Client: The target is the thioesterase domain-containing protein from Pseudomonadaceae.

Target sequence: MTDLTASPAAAPAESGLETFPSGRFTFQEFLGLERWIDGDVVRARLRHRPELMNYIGSFHGGVLMSVLDAAMAGAIRAQMPGCSMVTIDMATHFMGSTSGEINAVGRVLRRTRTLCFCVAEIFDEAGELVASATGSFKYRPAAAGTVQPTRE

Starting minibinder: METIYRLEVEDDPKIGRAMIEVTHRANKAGANLRLYQLEKGGILSRAVDFDTKAELEAFRKALGEVGLTEEDLAKFTVKELPEEKRLDNPRRR

Backbone model:
């Protein structure tokens, strides 16, 4: 496996990323997305930053899709800590716009042996629905040094 | 409160489940803990912030009670940080 180093001279990160200058950084770190577990769902929060807005001044649709994807992925990891996954597909509805803080929720609808089906929603500060998505993910439980199904 | 205490660990199935369980129990007992999912340098980790070191140590003890060994507990880091570095700090700009 090739060692993939994104940038050798990454700038010091914002709060929570202060020790990341020597290796690669990730898209989630670029977004500044906060995620936490709340019971059976994962919640996420993304604050306003000018570089995340489209030229009209609302969150870029690609940013909203990224938040939805991350909320669903987080929900999978909340059920299966340490798993790896890739997004297979995502269907998104954009129902509103905002430049203020957004809050998302993600949850797993159903899990099969190799697939997870998830949903996520984004709300504005007034609690109005801004966007939603469904998605499917291929996942692998953590490696054999941890609990992992061996019946394939 | 000028100082907070952060308990952080790289995610894995055993440790992740223990962190989730202990956080849930603490919150049912009236705590307001958030179990964060962080990503730094492509490494996924979990973190909880506490107001006092005593609260952190109680959480760490509870991790042992739900099955984490001393080897597991040795993987955690404890950071003493100023209040403005709190993960859920509304004053952060």
């Amino acid at each position: 496996m090739t060692d993939l180093t994104a940038s050798p001279a990454a700038a010091p990160a914002e709060s929570g990323l202060e020790t990341f200058p020597s290796g690669r950084f990730t898209f989630q770190e670029f977004l500044g997305l906060e995620r936490w577990i709340d019971g059976d769902v994962v919640r996420a929060r993304l604050r306003h930053r000018p570089e995340l807005m489209n030229y009209i001044g609302s969150f870029h649709g690609g940013v909203l899709m990224s938040v939805l994807d991350a909320a669903m992925a987080g929900a999978i990891r909340a059920q299966m800590p340490g798993c790896s996954m890739v997004t297979i597909d995502m269907a998104t509805h954009f129902m509103g716009s905002t430049s203020g803080e957004i809050n998302a929720v993600g949850r797993v609808l159903r899990r099969t042996r190799t697939l997870c089906f998830c949903v996520a929603e984004i709300f504005d500060e007034a609690g109005e629905l801004v966007a939603s998505a469904t998605g499917s993910f291929k996942y692998r439980p953590a490696a054999a040094g941890t609990v992992q199904p061996t019946r394939e | 409160m000028e100082t907070i205490y952060r308990l952080e660990v790289e995610d894995d199935p055993k440790i992740g489940r223990a962190m989730i369980e202990v956080t849930h129990r603490a919150n049912k007992a009236g705590a307001n803990l958030r179990l964060y999912q962080l990503e730094k340098g492509g490494i996924l980790s979990r973190a909880v912030d506490f107001d006092t070191k005593a609260e952190l140590e109680a959480f760490r003890k509870a991790l042992g009670e739900v099955g984490l060994t001393e080897e597991d507990l040795a993987k955690f880091t404890v950071k003493e940080l100023p209040e403005e570095k709190r993960l859920d700090n509304p004053r952060r700009r």

Consultant: All structures and binding outcomes here are in silico predictions, not measurements.

Client: How does the first mutant, Lys40→Glu/Leu44→Gln, fare?

Consultant: Predicted binding is greatly improved, making this the running best. The binder's Leu44 rests against target Arg77; Gln44 keeps that contact and adds a hydrogen bond, which leucine's side chain cannot make. Position 40 only grazes target Glu29 either way. The new bond may help, but the pose shifts and neither substitution appears alone.

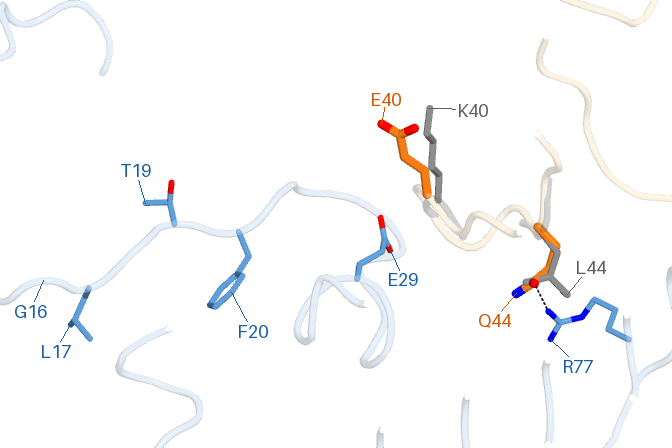
Lys40→Glu/Leu44→Gln near target Glu29 and Arg77, with old side chains gray, new ones orange and target residues blue. The close-ups each come from a single predicted structure, whose polar contacts are dashed; the text follows the consensus of the predictions, so the two can differ.

Client: What about adding Pro13→Ala/Gln37→Leu/Arg46→Gln/Asp72→Glu?

Consultant: This mutant outperforms the running best in silico, and all four substitutions carry forward. Binder Leu37 keeps the backbone pairing with target Arg35 and trades a hydrogen bond to Gly74 for added packing against Val42 and Arg77. Binder positions 13 and 46 release target Ala142 and Arg77, respectively, while 72 has no stable contact. As the binder resettles, its Asp11 forms a salt bridge with Arg77. No single substitution can take the credit.

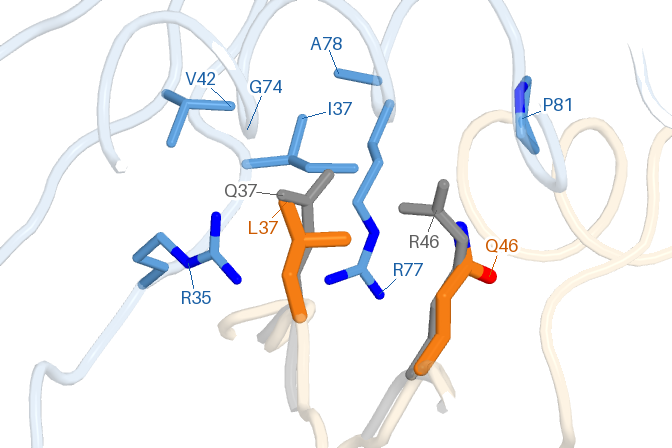
Gln37→Leu/Arg46→Gln with target Ile37, Val42, Gly74, Arg77 and Pro81.

Client: And Asp11→Thr/Leu37→Gly?

Consultant: The pair is predicted to be severely damaging, and no reliable bound arrangement emerges. Threonine lacks the charge for the salt bridge to target Arg77. Glycine removes the side chain lying against target Ile37 and Val42, and may loosen the binder's pairing strand.

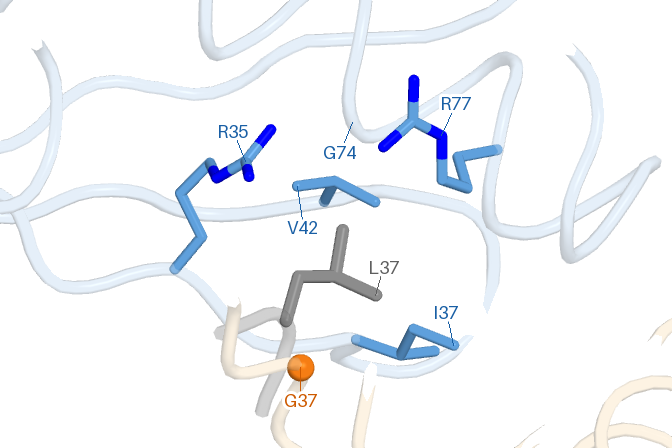
Leu37→Gly among target Arg35, Ile37, Val42, Gly74 and Arg77.

Client: What happens with Asp11→Thr/Ile20→Tyr/Leu37→Ser/Leu87→Asn?

Consultant: Predicted binding is sharply reduced, with the binder's placement uncertain. Its Asp11 charge and Leu37 packing are again removed, a plausible shared cause. However, tyrosine might also crowd target Ile37, and the change at binder position 87, previously just brushing target Glu34, cannot be excluded.

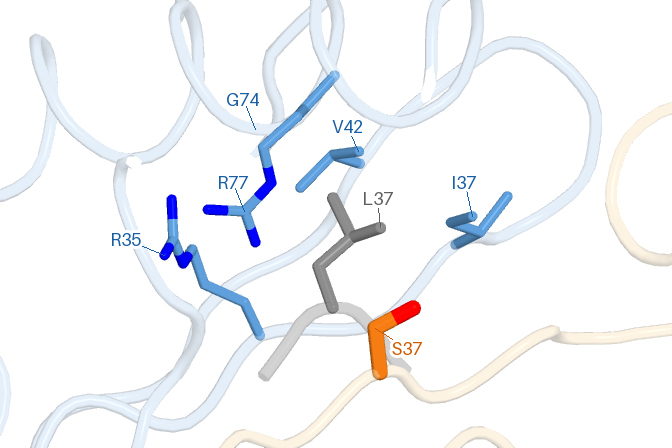
Leu37→Ser beside target Ile37, Val42 and Gly74.

Client: How about Asp11→Glu/Tyr36→Ile/Glu39→Arg/Gly42→Lys?

Consultant: It underperforms in silico. Binder Glu11 preserves the salt bridge, but the pose moves and Ile36 scarcely reaches target Trp36, where tyrosine packed. Arg39 loses the hydrogen bond to target Thr26, and Lys42 loses the backbone pairing with target Arg24. Glycine may allow a loop shape that lysine disfavors.

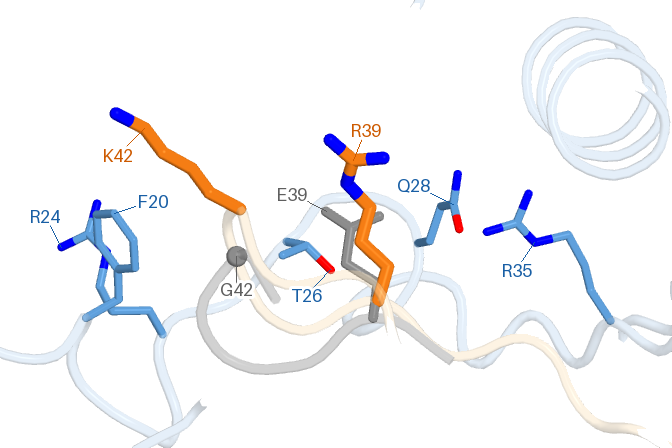
Glu39→Arg/Gly42→Lys near target Arg24, Thr26 and Gln28.

Client: What does Arg34→Ala/Gln44→Ser do?

Consultant: It is expected to reduce affinity. Both binder side chains shrink: Ala34 no longer reaches target Trp36, and Ser44 hardly meets target Arg77. The lost packing apparently outweighs any relief from removing a positive charge near target Arg45.

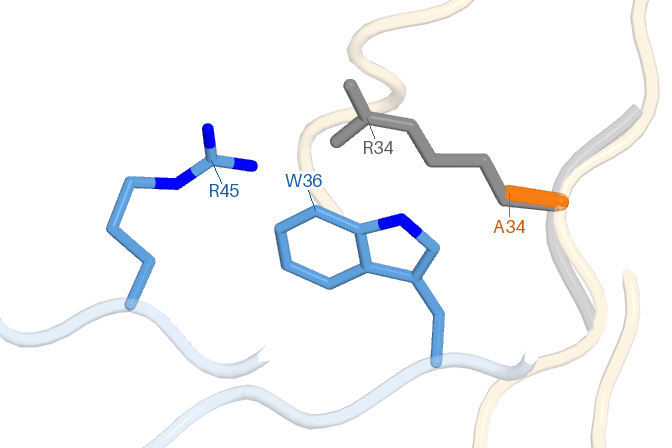
Arg34→Ala beside target Trp36 and Arg45.

Client: And Lys14→Leu/Arg34→Trp?

Consultant: This mutant underperforms badly in silico. The binder shifts, and its Trp34 lies against target Glu18, whereas arginine lay against Trp36. The rigid ring may fit the original site poorly, although binder position 14, without a lasting contact in either form, could act indirectly.

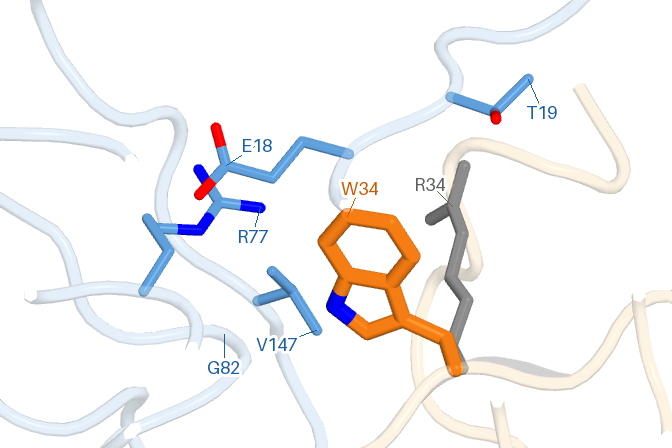
Arg34→Trp near target Glu18 and Thr19, with the old binder laid onto the new pose.

Client: What comes of Ile20→Glu/Leu38→Phe?

Consultant: Predicted binding is greatly reduced. The contacts do not explain it: binder position 20 still meets target Ile37, and 38 keeps its backbone hydrogen bond to target Arg77. One possibility is the cost of pressing a charged glutamate against a hydrophobic surface.

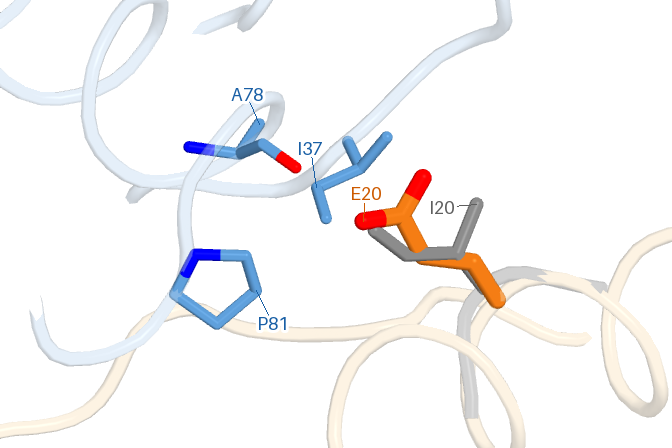
Ile20→Glu with target Ile37, Ala78 and Pro81.

Client: How does Leu37→Gln/Glu40→His compare?

Consultant: Predicted binding is essentially unchanged, so the running best stays. Binder Gln37 retains the backbone pairing with target Arg35 and regains its bond to Gly74 while giving up packing on Val42 and Arg77. His40, like glutamate, only skims target Glu29. Leucine thus seems dispensable at 37 when another side chain of similar reach takes over.

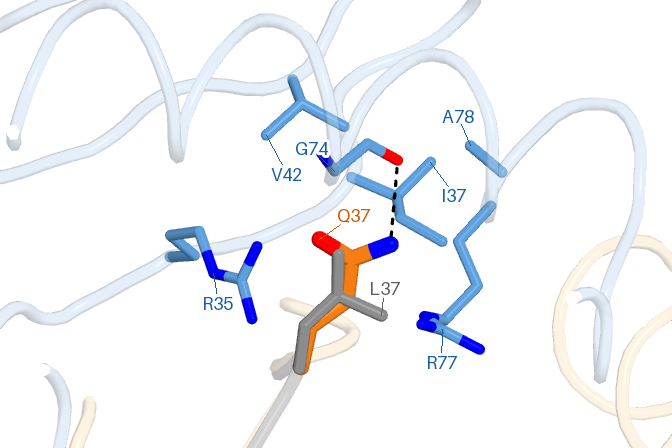
Leu37→Gln among target Arg35, Ile37, Val42 and Gly74.

Client: What about Ala13→Trp/Gly16→Trp/Leu37→Gln/Glu39→Tyr?

Consultant: The combination is predicted to be very damaging. Binder Trp16 gains contacts with target Ala78, Gln79 and Pro81, Trp13 adds little, and Tyr39 loses the packing against target Gln28. Since Gln37 is tolerated in the previous mutant, suspicion falls on the aromatics, perhaps through strain around the binder's first helix or the loss of its Glu39.

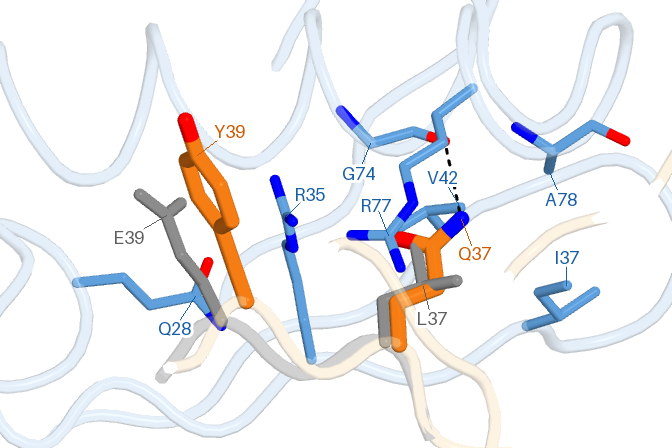
Leu37→Gln/Glu39→Tyr near target Gln28, Arg35, Ile37 and Gly74.

Client: And Asp12→Met/Tyr36→Ile/Leu38→Asp/Gln46→Phe?

Consultant: It is expected to reduce affinity greatly, and gives no trustworthy pose. Binder positions 12 and 46 had only marginal contacts, whereas Tyr36 packed against target Trp36 and Leu38 bonded through its backbone to target Arg77. Disturbing that binder strand is a plausible cause, though not an isolated one.

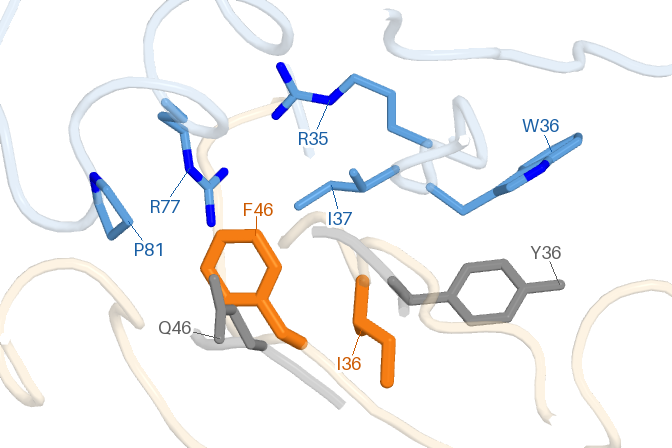
Tyr36→Ile/Gln46→Phe laid onto the earlier design's pose, near target Trp36, Ile37 and Pro81.

Client: What is the effect of Arg17→Lys/Lys85→Asp?

Consultant: The pair is predicted to be tolerated, but is not kept. Binder Lys17 leans on target Pro81 as arginine does, probably because both have a long aliphatic stem. Position 85 makes no persistent contact with either charge.

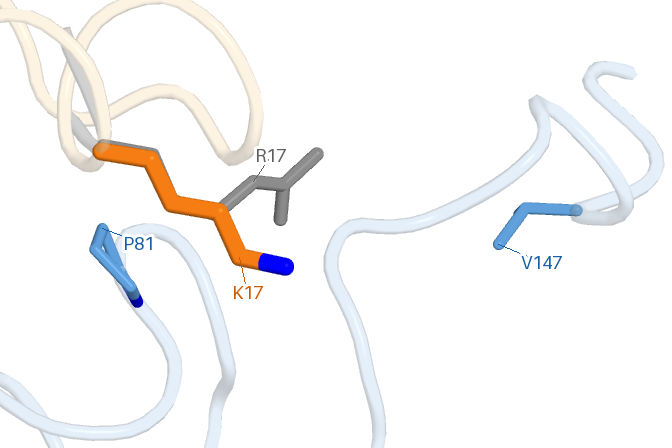
Arg17→Lys beside target Pro81 and Val147.

Client: And Gln44→Phe/Arg60→Lys/Lys79→Phe/Pro90→Arg?

Consultant: It roughly matches the running best in silico and does not replace it. Binder Phe44 packs against target Arg77 as glutamine does, suggesting that this position need not be polar. The other three sites have no stable target contact before or after.

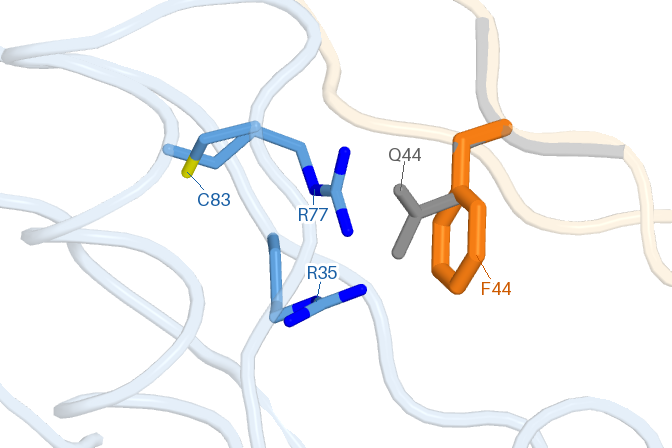
Gln44→Phe with target Arg35, Arg77 and Cys83.

Client: How does Ala13→Tyr/Arg34→Leu do?

Consultant: Predicted binding is reduced, for no reason obvious from the contacts. Binder Tyr13 engages target Met80 and Pro81, where alanine barely reached, and Leu34 still touches target Trp36 without the like charge near Arg45. Extra contacts do not guarantee a better prediction.

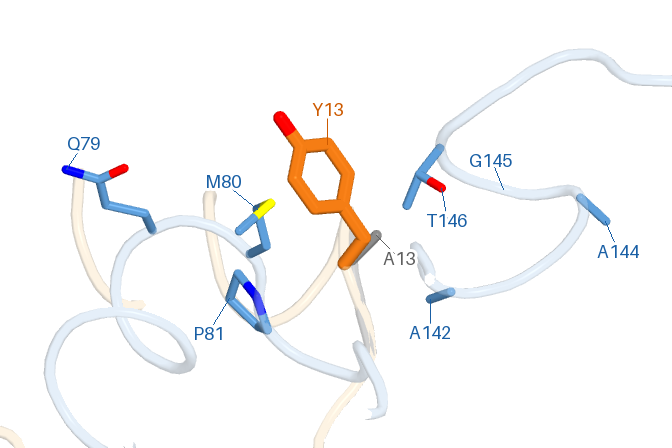
Ala13→Tyr near target Met80 and Pro81.

Client: What about Gln46→Phe/Pro90→Arg?

Consultant: This mutant is expected to enhance affinity and becomes the running best. Binder Phe46 settles against target Pro81, which glutamine only brushed, and aromatic faces pair well with proline rings. The binder's Gln44 and Asp11 also regain hydrogen bonds to target Arg77 and Gly82, respectively. Arg90 has no stable contact and appears in an earlier neutral mutant, so Phe46 is the likelier contributor, though it is never tested alone.

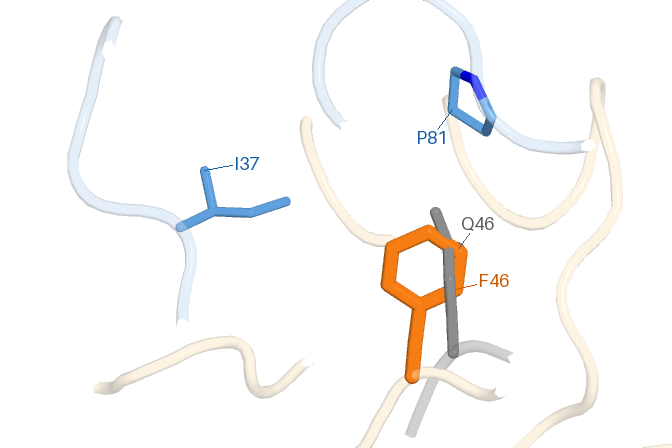
Gln46→Phe beside target Ile37 and Pro81.

Client: From there, what does Ala13→Tyr/Arg34→Trp/Gln44→Trp/Asn89→Trp give?

Consultant: A large reduction in predicted binding. All four rings find target surface: Tyr13 at Met80 and Pro81, Trp34 at Trp36, Trp44 at Arg35 and Arg77, and Trp89 at Arg45. Yet the binder loses Gln44's hydrogen bond, and its Arg34 is again replaced. Either could matter, as could the combined bulk.

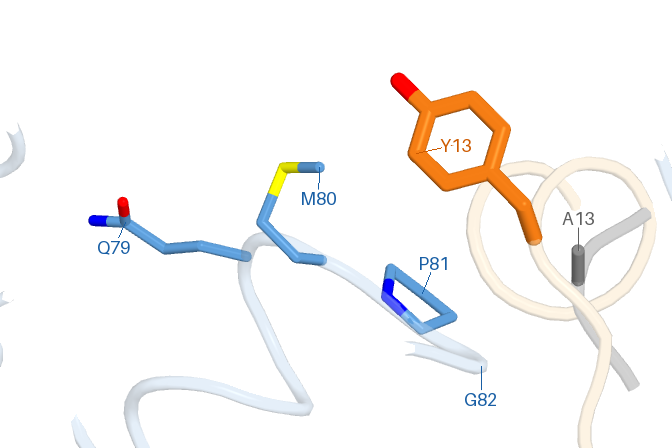
Ala13→Tyr with target Gln79, Met80, Pro81 and Gly82.

Client: And Gly16→Phe/Ile20→Gln?

Consultant: It underperforms in silico. Binder Phe16 adds packing against target Ile37, Ala78 and Pro81, but Gln20 largely gives up isoleucine's hold on Ile37 and Ala78, and binder Arg17 leaves Pro81. The new ring apparently cannot make up for those losses.

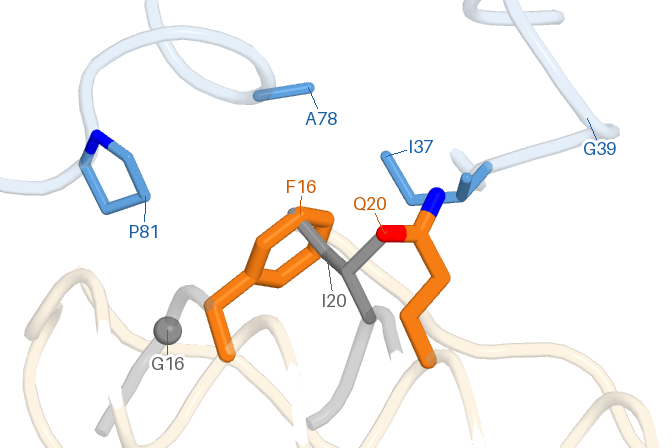
Gly16→Phe/Ile20→Gln near target Ile37, Gly39, Ala78 and Pro81.

Client: Which design is best overall?

Consultant: The one carrying Pro13→Ala/Gln37→Leu/Lys40→Glu/Leu44→Gln/Arg46→Phe/Asp72→Glu/Pro90→Arg. Its predicted binding is greatly improved over the start, and its interface is modelled with confidence.

Final sequence: METIYRLEVEDDAKIGRAMIEVTHRANKAGANLRLYLLEEGGIQSFAVDFDTKAELEAFRKALGEVGLTEEELAKFTVKELPEEKRLDNRRRR

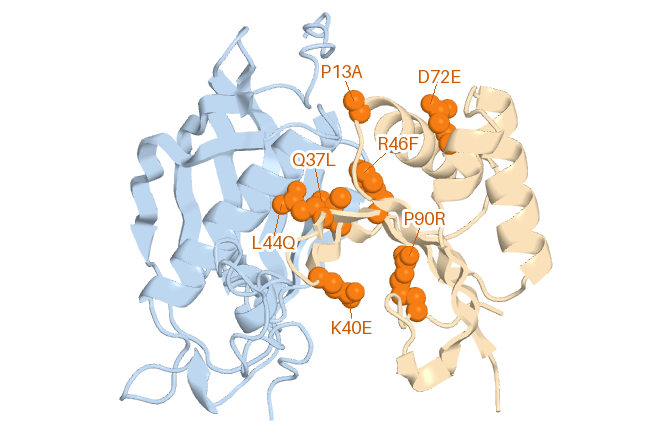
The whole final complex, with the target pale blue, the binder pale orange and side chains that differ from the start as orange spheres.

Client: What does this target want from a binder?

Consultant: The predictions favor backbone pairing from binder positions 35 and 37 to target Ile37 and Arg35, with leucine or glutamine at 37 reaching target Gly74. Around that core, they favor hydrophobic Ile20 against target Ile37 and Ala78, Arg34 and aromatic Tyr36 against target Trp36, and Phe46 plus arginine or lysine at 17 against target Pro81. Target Arg77 suits an acidic residue at binder position 11 and glutamine at 44, where phenylalanine is tolerated. The binder's Glu39 and Gly42 secure the target loop bearing Thr26 and Arg24.

The predictions disfavor very small residues at binder position 37, polar ones at 20, replacing Arg34 or Tyr36, and adding bulky rings at 13 or 16 merely to gain contact. Each of these cautions is inferred from substitutions made in combination.